# Designing a minibinder against a CoA-binding protein

This site on a CoA-binding protein from Undibacterium mixes aromatic and aliphatic side chains with arginines and acidic residues. A binder has to cover the greasy surface while leaving the neighboring charges either paired or in water. The starting design is a helical minibinder of 73 residues. Every structure and binding outcome described here is predicted by computation, not measured.

Target sequence: MSDQIRSCNAAPDPVLCCLQQAKTIAVVGFSANPERPSHYVAAYLADQGYKVIPVNPGLAGQIWRGQMIVRDLSEASATGPVDIVDVFRQADAVPAITEAAIANGAGCLWLQSGIVHAGAAETARSAGLLVVMDACLMVEHRLRAARIH

Starting binder sequence: MKYTKKEMKKLIKKVFKKYEKQGIPLTEEEEKVLISILELIDFLPSKKFEKELEAIAKQYDRYLRKERGIPQN

A model of the two together, with the target as the first chain:
């Protein structure tokens, strides 16, 4: 599954390819506050039929929409690699998240709006991941929704 | 600064004017996509969605350029 996501790098629209192929999305920096983007983007993606695994060590053990909130990407990957690692953490946290995404076989590293880390992006690309940076996944999905579902 | 559905319609008209001034108005299909994105406003839990509006504007423009075969910046 994650190898199919990584293959989207060669597609004419890698984002469309990724969103068509992906089944599981880990939301890193998930918030219990519904007004935060890390909550309502997760809710949107769950509504679209993706398996959304919320990642937040401070909330670990709680249930959100039938999914256990987990501590880290290792736990998010317990039943297999996640397809997209969707990051809502500030840039200085991105390198560690990137290393965890690579180590756990993720297909795509997605840095949400306003989150930019060129070095981590290059590390992920060199490892074969699809990288999307400084973009809202919800918006990119909506732009392509007729071609995804 | 807060955006209502009325203010979103004004944003749509600004996008229209931008492309009309360039001699390349939005097609019906491009308008449909823009309206579809604006439906996200009804999904959001708060009227304070300035960051989402900025993302929508930036990402729609990038999408439009790609669909028309215009090089990305």
């Amino acid at each position: 599954m994650s190898d199919q996501i990584r293959s989207c790098n060669a597609a004419p629209d890698p984002v469309l390819c990724c969103l068509q192929q992906a089944k599981t999305i880990a939301v890193v920096g998930f918030s219990a506050n519904p007004e935060r983007p890390s909550h309502y983007v997760a809710a949107y993606l769950a509504d679209q039929g993706y398996k959304v695994i919320p990642v937040n060590p401070g909330l670990a053990g709680q249930i959100w929409r039938g999914q256990m909130i987990v501590r880290d990407l290792s736990e998010a990957s317990a039943t297999g690699p996640v397809d997209i690692v969707d990051v809502f953490r500030q840039a200085d946290a991105v390198p560690a998240i990137t290393e965890a995404a690579i180590a756990n076989g993720a297909g795509c590293l997605w840095l949400q709006s306003g989150i930019v880390h060129a070095g981590a992006a290059e590390t992920a690309r060199s490892a074969g991941l699809l990288v999307v940076m400084d973009a809202c996944l919800m918006v990119e999905h909506r732009l392509r929704a007729a071609r995804i579902h | 600064m807060k955006y209502t559905k009325k203010e979103m319609k004004k944003l749509i008209k600004k996008v229209f004017k931008k492309y009309e001034k360039q001699g390349i108005p939005l097609t019906e299909e491009e308008e449909k996509v823009l309206i579809s994105i604006l439906e996200l406003i009804d999904f959001l839990p708060s009227k304070k969605f300035e960051k989402e509006l900025e993302a929508i504007a930036k990402q729609y423009d990038r999408y439009l350029r790609k669909e028309r075969g215009i090089p990305q910046n």

The binder meets the target with helix 2, helix 3 and the loop between them. Each mutant is built from the running best, initially the starting design, and compared with it. Edits are always to the binder.

1. E39->I replaces a helix 2 glutamate that forms a salt bridge with target R142. With this edit in place, predicted binding is far weaker than for the running best. No reliable pose emerges, so the new contacts are unknown. A branched hydrocarbon may be a poor neighbor for the arginine's charge.

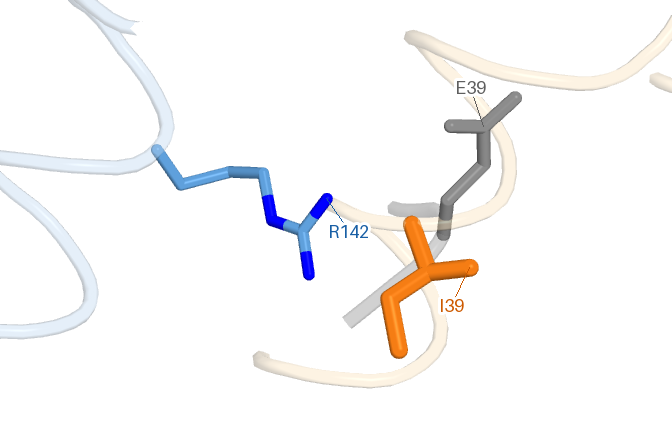
E39->I beside target R142, with the old side chain in gray, the new one in orange and the target in blue. The close-ups each come from a single predicted structure, whose polar contacts are dashed; the text goes by what most predictions agree on, which may be fewer bonds.

2. E39->F puts an aromatic ring in place of the same partner of target R142. The variant is dropped, as it is predicted to bind far worse. Its placement is also uncertain. Phenylalanine can stack against arginine, but both mutants suggest that this position prefers a polar side chain.

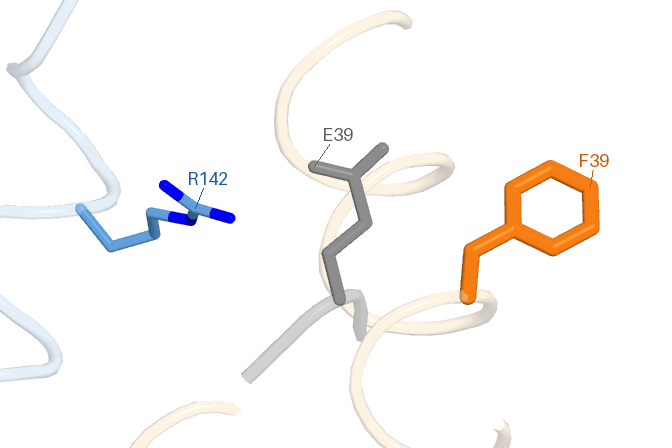
E39->F near target R142, with the mutant overlaid on the earlier pose.

3. Q59->R alters a helix 3 glutamine that lies against target A135, C136, V139 and E140, hydrogen bonding to E140 and the C136 backbone. Should this edit be made, recognition is expected to deteriorate sharply. The arginine pairs with target E140 and touches V139 and L143, but gives up the backbone bond and approaches the like charge of target R144. The pose shifts, and binder K58 loses its salt bridge to target D134. The longer, charged side chain probably cannot reproduce the amide's fit.

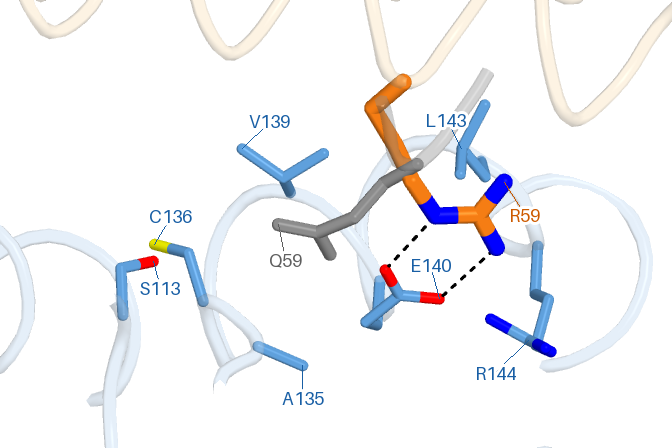
Q59->R among target C136, V139, E140, L143 and R144.

4. E52->F changes a helix 3 glutamate that rests against target Y40 and hydrogen bonds to it. With phenylalanine in place, modelled binding is much weaker. The mutant has no dependable docked arrangement. Added bulk or lost polarity beside the tyrosine could be responsible.

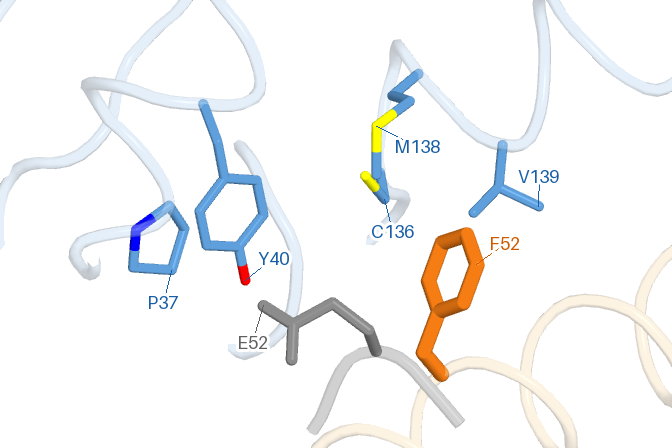
E52->F overlaid on the earlier pose, with target P37, Y40, C136, M138 and V139.

5. Q22->E adds a negative charge in helix 1, at a position with no persistent target contact. The variant is a keeper, predicted to bind far better, and becomes the running best. The glutamate also stays off the target. Binder L44 now reaches target M138, and binder S46 reaches target Y40. Binder S36 and E39 lose their bonds to target R142, and binder L40 leaves target V139, so the E39 salt bridge itself appears dispensable. No direct contact explains the gain, though an acid might stabilize this lysine-rich helix.

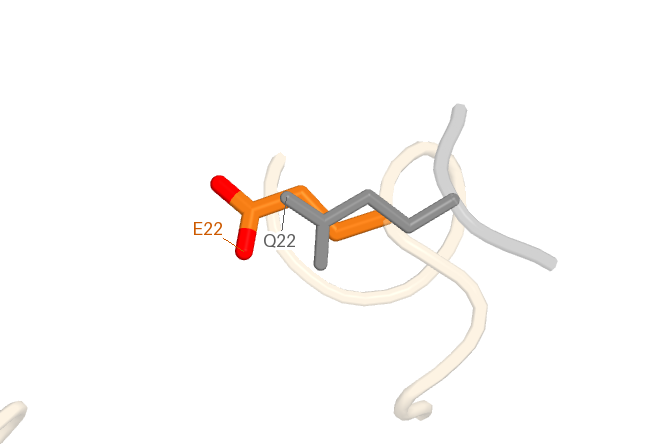
Q22->E, with no target residue near enough to draw.

6. L44->I reshapes a loop leucine that touches target Y40 and M138. Should it be made, predicted recognition continues essentially unaltered, so the edit is not kept. Isoleucine touches the same residues, which suggests that either aliphatic shape serves. Elsewhere, the bonds to target R142 return, while binder K47 loses a salt bridge to target E35.

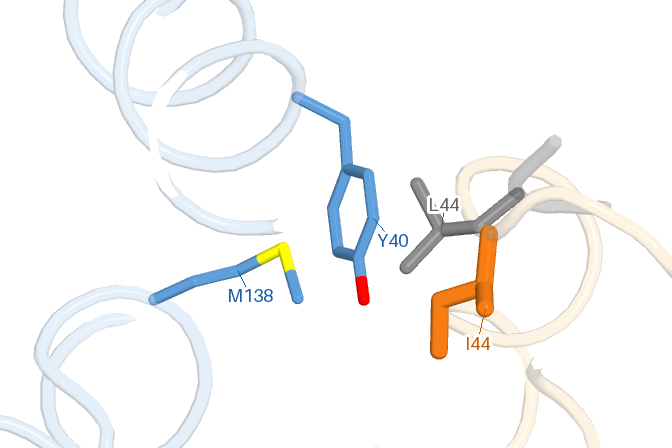
L44->I beside target Y40 and M138.

7. P45->Y replaces the loop proline that sits against target Y40. With tyrosine in place, computed binding is far weaker than for the running best. The binder cannot be placed with confidence. Proline restricts the backbone, and its removal may loosen the loop that faces this part of the target.

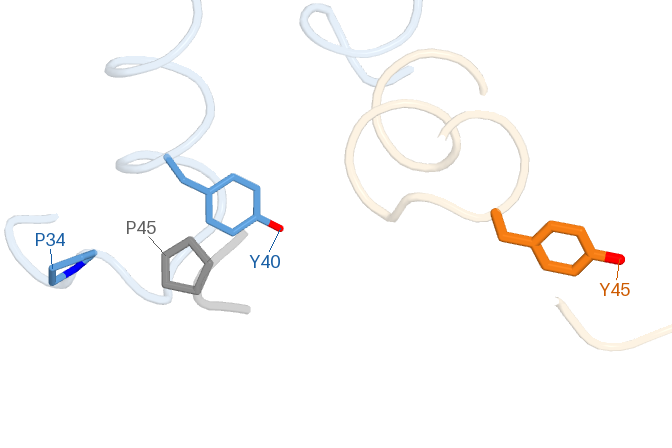
P45->Y overlaid on the earlier pose, near target P34 and Y40.

8. L44->S puts a small polar residue where leucine meets target Y40 and M138. The variant is predicted to bind worse and is dropped. Serine makes no lasting contact. Binder I37 and I41 find new contacts with target V139 and Y40 respectively, but these apparently do not make up for the lost nonpolar surface.

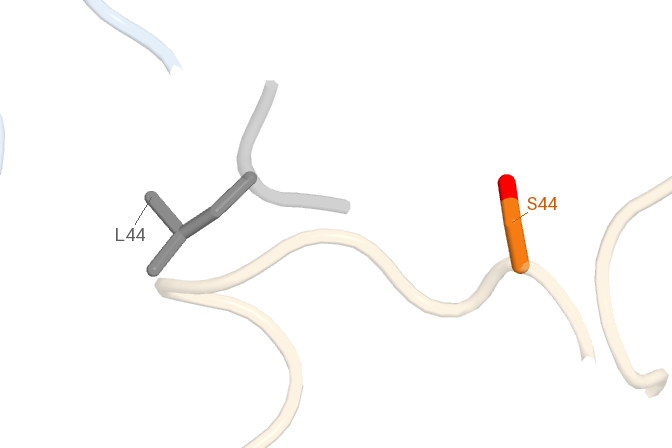
L44->S, with the old binder overlaid on the new pose and no target residue within drawing range.

9. Q59->Y exchanges the amide that bonds to target E140 and the C136 backbone for a phenol. Should this edit be made, recognition is predicted to deteriorate greatly. Tyrosine keeps the backbone bond, touches target V139 and adds a hydrogen bond to target S113. It loses the bond to target E140 and the close fit against A135 and C136. As with arginine, a larger side chain seems ill suited to this niche.

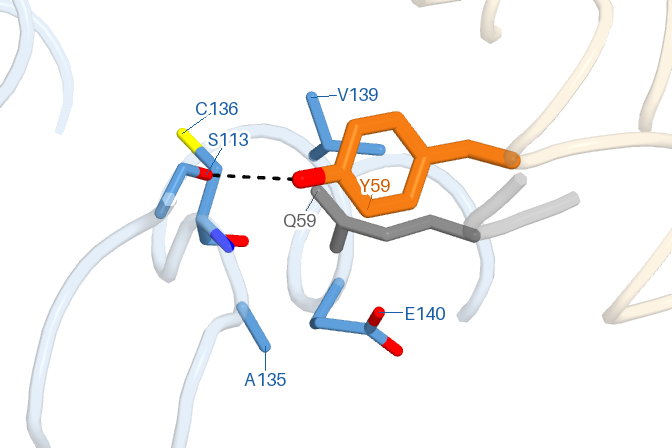
Q59->Y among target S113, A135, C136, V139 and E140.

10. P45->S places a small residue at the proline next to target Y40. With serine in place, predicted binding is much weaker, and no trustworthy pose is found. Large and small replacements fare alike, which points to a need for proline's ring and backbone constraint.

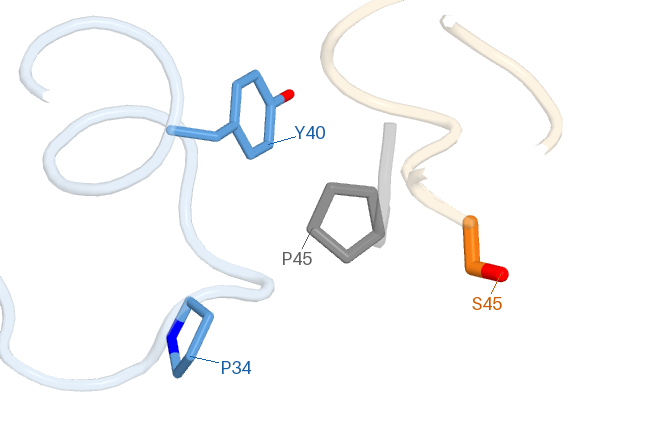
P45->S overlaid on the earlier pose, near target P34 and Y40.

11. K32->E reverses a charge on helix 2, where the lysine has no regular target partner. The variant is predicted to bind better and becomes the running best, carrying Q22->E/K32->E. The glutamate has no partner either, but packing changes elsewhere. Binder I37 gains target V139, and binder I41 and F43 gain target Y40, while binder V33, L44 and S46 lose target L143, M138 and Y40 respectively. The benefit is presumably indirect, perhaps through the binder's charge balance.

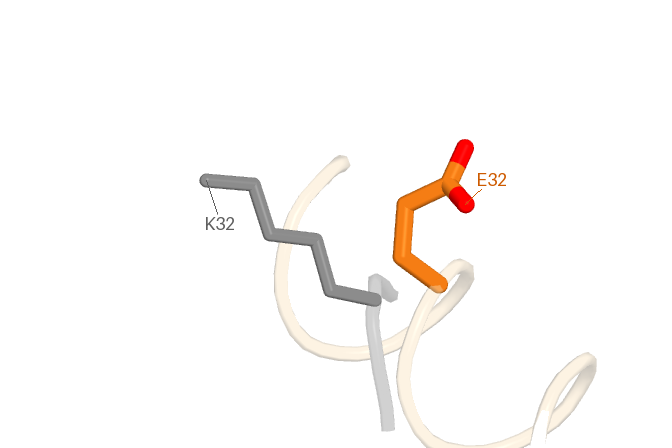
K32->E, with the old binder overlaid on the new pose and no target residue close enough to show.

12. Y60->L trades a helix 3 tyrosine that leans on target L143 for a smaller aliphatic residue. Should it be made, recognition is expected to stay about the same, and the tyrosine is retained. Leucine still reaches target L143, so this contact probably needs nonpolar surface more than a ring or hydroxyl.

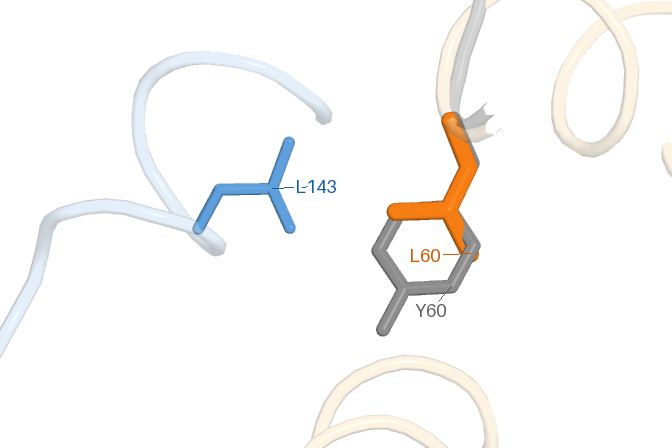
Y60->L beside target L143.

13. G23->L adds a side chain to a loop glycine that makes no sustained contact with the target. With leucine in place, modelled binding is stronger, and the edit joins the running best. The leucine does not engage the target. Binder E52 loses its hydrogen bond to target Y40, and binder R62 its salt bridge to target D134. These contacts do not explain the improvement, which might arise within the binder's own fold.

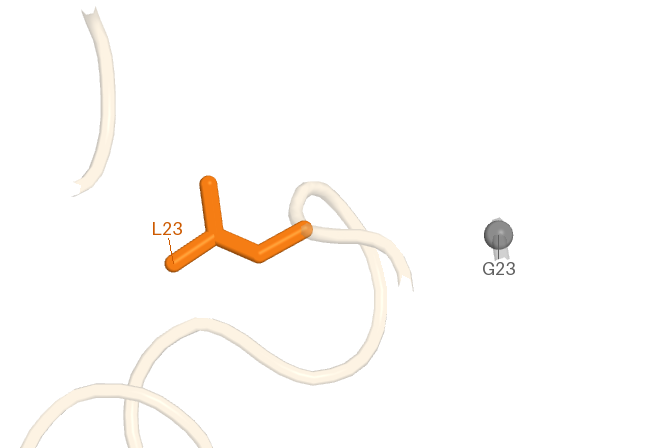
G23->L, with the old binder overlaid on the new pose and no target residue near enough to draw.

14. I37->D puts an acid at a helix 2 isoleucine nestled against target V139, R142 and L143. The variant is dropped, with far worse predicted binding. Aspartate forms a salt bridge with target R142 but leaves V139 and L143, and binder L40 loses target M138. The ion pair probably cannot repay the loss of hydrophobic packing.

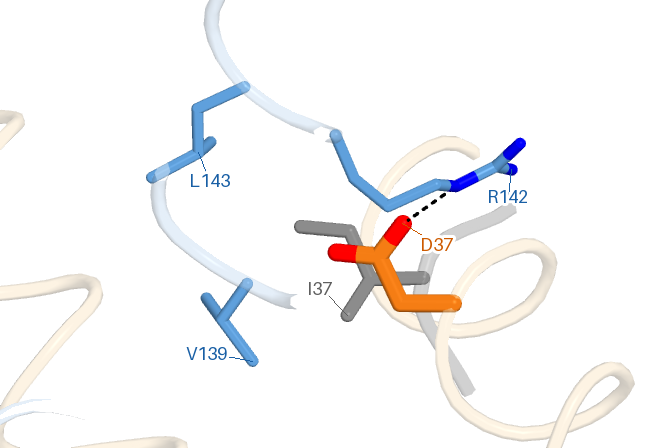
I37->D among target V139, R142 and L143.

15. I37->Y brings a large ring to the same position against target V139, R142 and L143. Should this edit be made, computed recognition deteriorates steeply. Tyrosine touches target M138, V139 and R142 but misses L143. Binder L40 again loses target M138, and binder S36 loses its hydrogen bond to target R142. Together with the aspartate mutant, this suggests a need for a compact aliphatic shape.

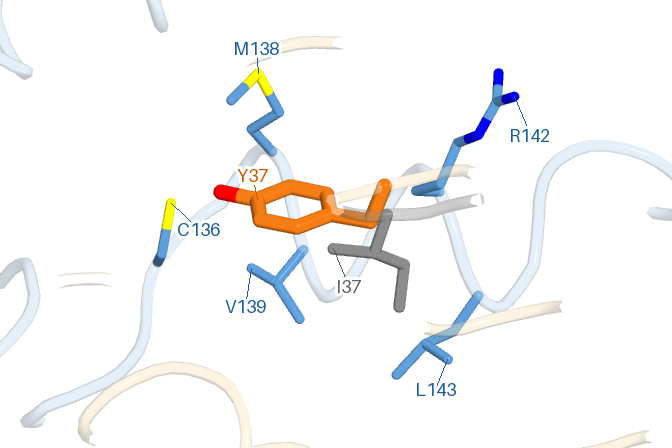
I37->Y among target C136, M138, V139, R142 and L143.

16. S36->L replaces the helix 2 serine that hydrogen bonds to target R142. With leucine in place, binding is predicted to be far weaker than for the running best. The complex has no well-defined pose. As at binder position 39, a bulky nonpolar group may be unwelcome beside this arginine.

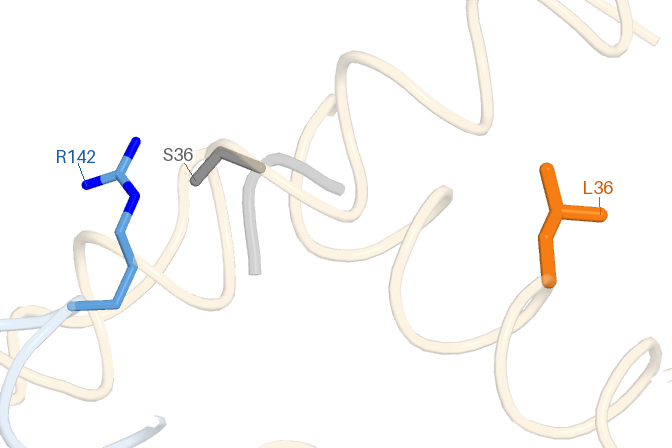
S36->L near target R142, with the mutant overlaid on the earlier pose.

17. I41->W enlarges a helix 2 residue that touches target Y40. The variant is expected to bind worse and is dropped. Tryptophan hydrogen bonds to target Y40 and spreads across Y40, C136, M138 and V139, while binder S36 loses its bond to target R142. Despite its wider reach, the indole may disturb the seating of helix 2.

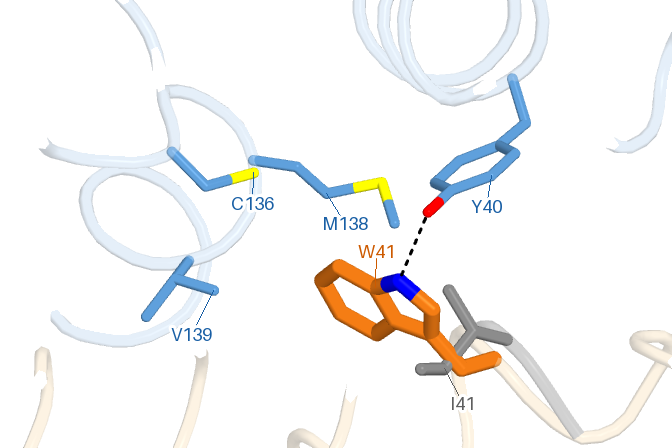
I41->W among target Y40, C136, M138 and V139.

18. L44->G removes the loop side chain that now lies against target E35 and Y40. Should it be made, recognition is predicted to deteriorate severely. No convincing pose remains. Glycine, like serine, lacks the nonpolar bulk of leucine or isoleucine, and it may also make the loop too flexible.

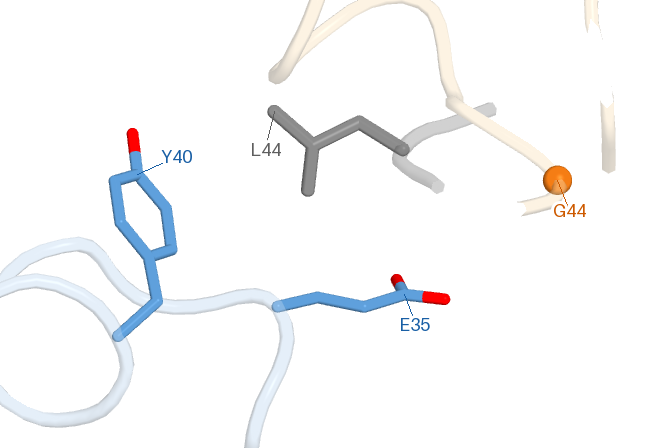
L44->G overlaid on the earlier pose, near target E35 and Y40.

19. R62->Q neutralizes a helix 3 arginine that hydrogen bonds to the backbone of target D134. With glutamine in place, predicted binding is about the same, and the running best stands. Glutamine holds no stable target contact, so the arginine's bond seems to contribute little.

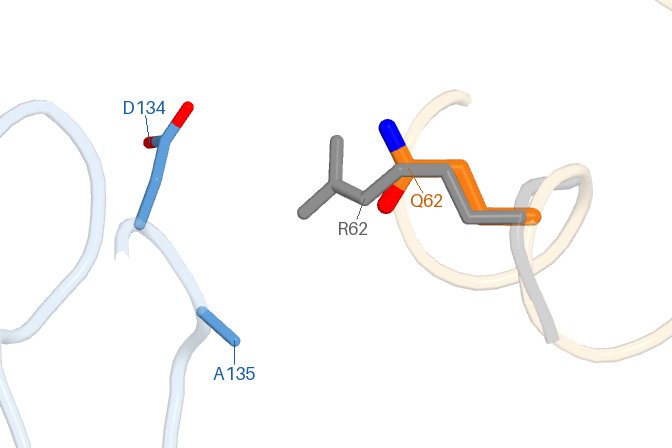
R62->Q near target D134 and A135.

The best design overall carries Q22->E/G23->L/K32->E and is predicted to bind far better than the start, with a confidently modelled interface. None of the edited residues makes steady contact with the target.

Final binder sequence: MKYTKKEMKKLIKKVFKKYEKELIPLTEEEEEVLISILELIDFLPSKKFEKELEAIAKQYDRYLRKERGIPQN

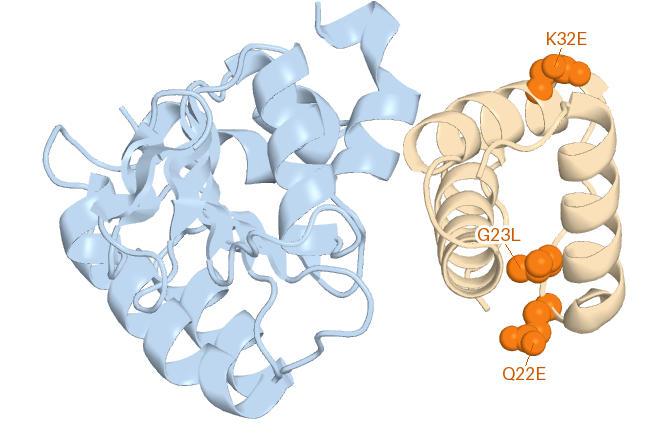
The final complex, with the target in pale blue, the binder in pale orange and the side chains that differ from the start as orange spheres.

The predictions favor a nonpolar center of closely fitted side chains. Binder I37 covers target V139 and L143, while binder I41 and L44 meet target Y40. Positions 37 and 41 do best with isoleucine among the residues tried, position 44 accepts leucine or isoleucine, and position 45 favors proline. Binder position 60 can meet target L143 with either tyrosine or leucine. Binder L40, F43, K48, I56 and Y63 also line the interface, but their preferences are untested.

Around that center, the predictions favor glutamine at binder position 59, bonding to target E140 and the C136 backbone, and serine at position 36 beside target R142. Binder E39 and E52 fare better than their hydrophobic replacements, although their original bonds do not persist, and binder R62 appears replaceable. The predictions disfavor new aromatic bulk at the interface, greasy replacements for the polar residues near target R142, an acid in the nonpolar center, and small residues at loop positions 44 and 45. They favor keeping the contact face and tuning positions outside it, here with glutamates at binder positions 22 and 32 and leucine at 23.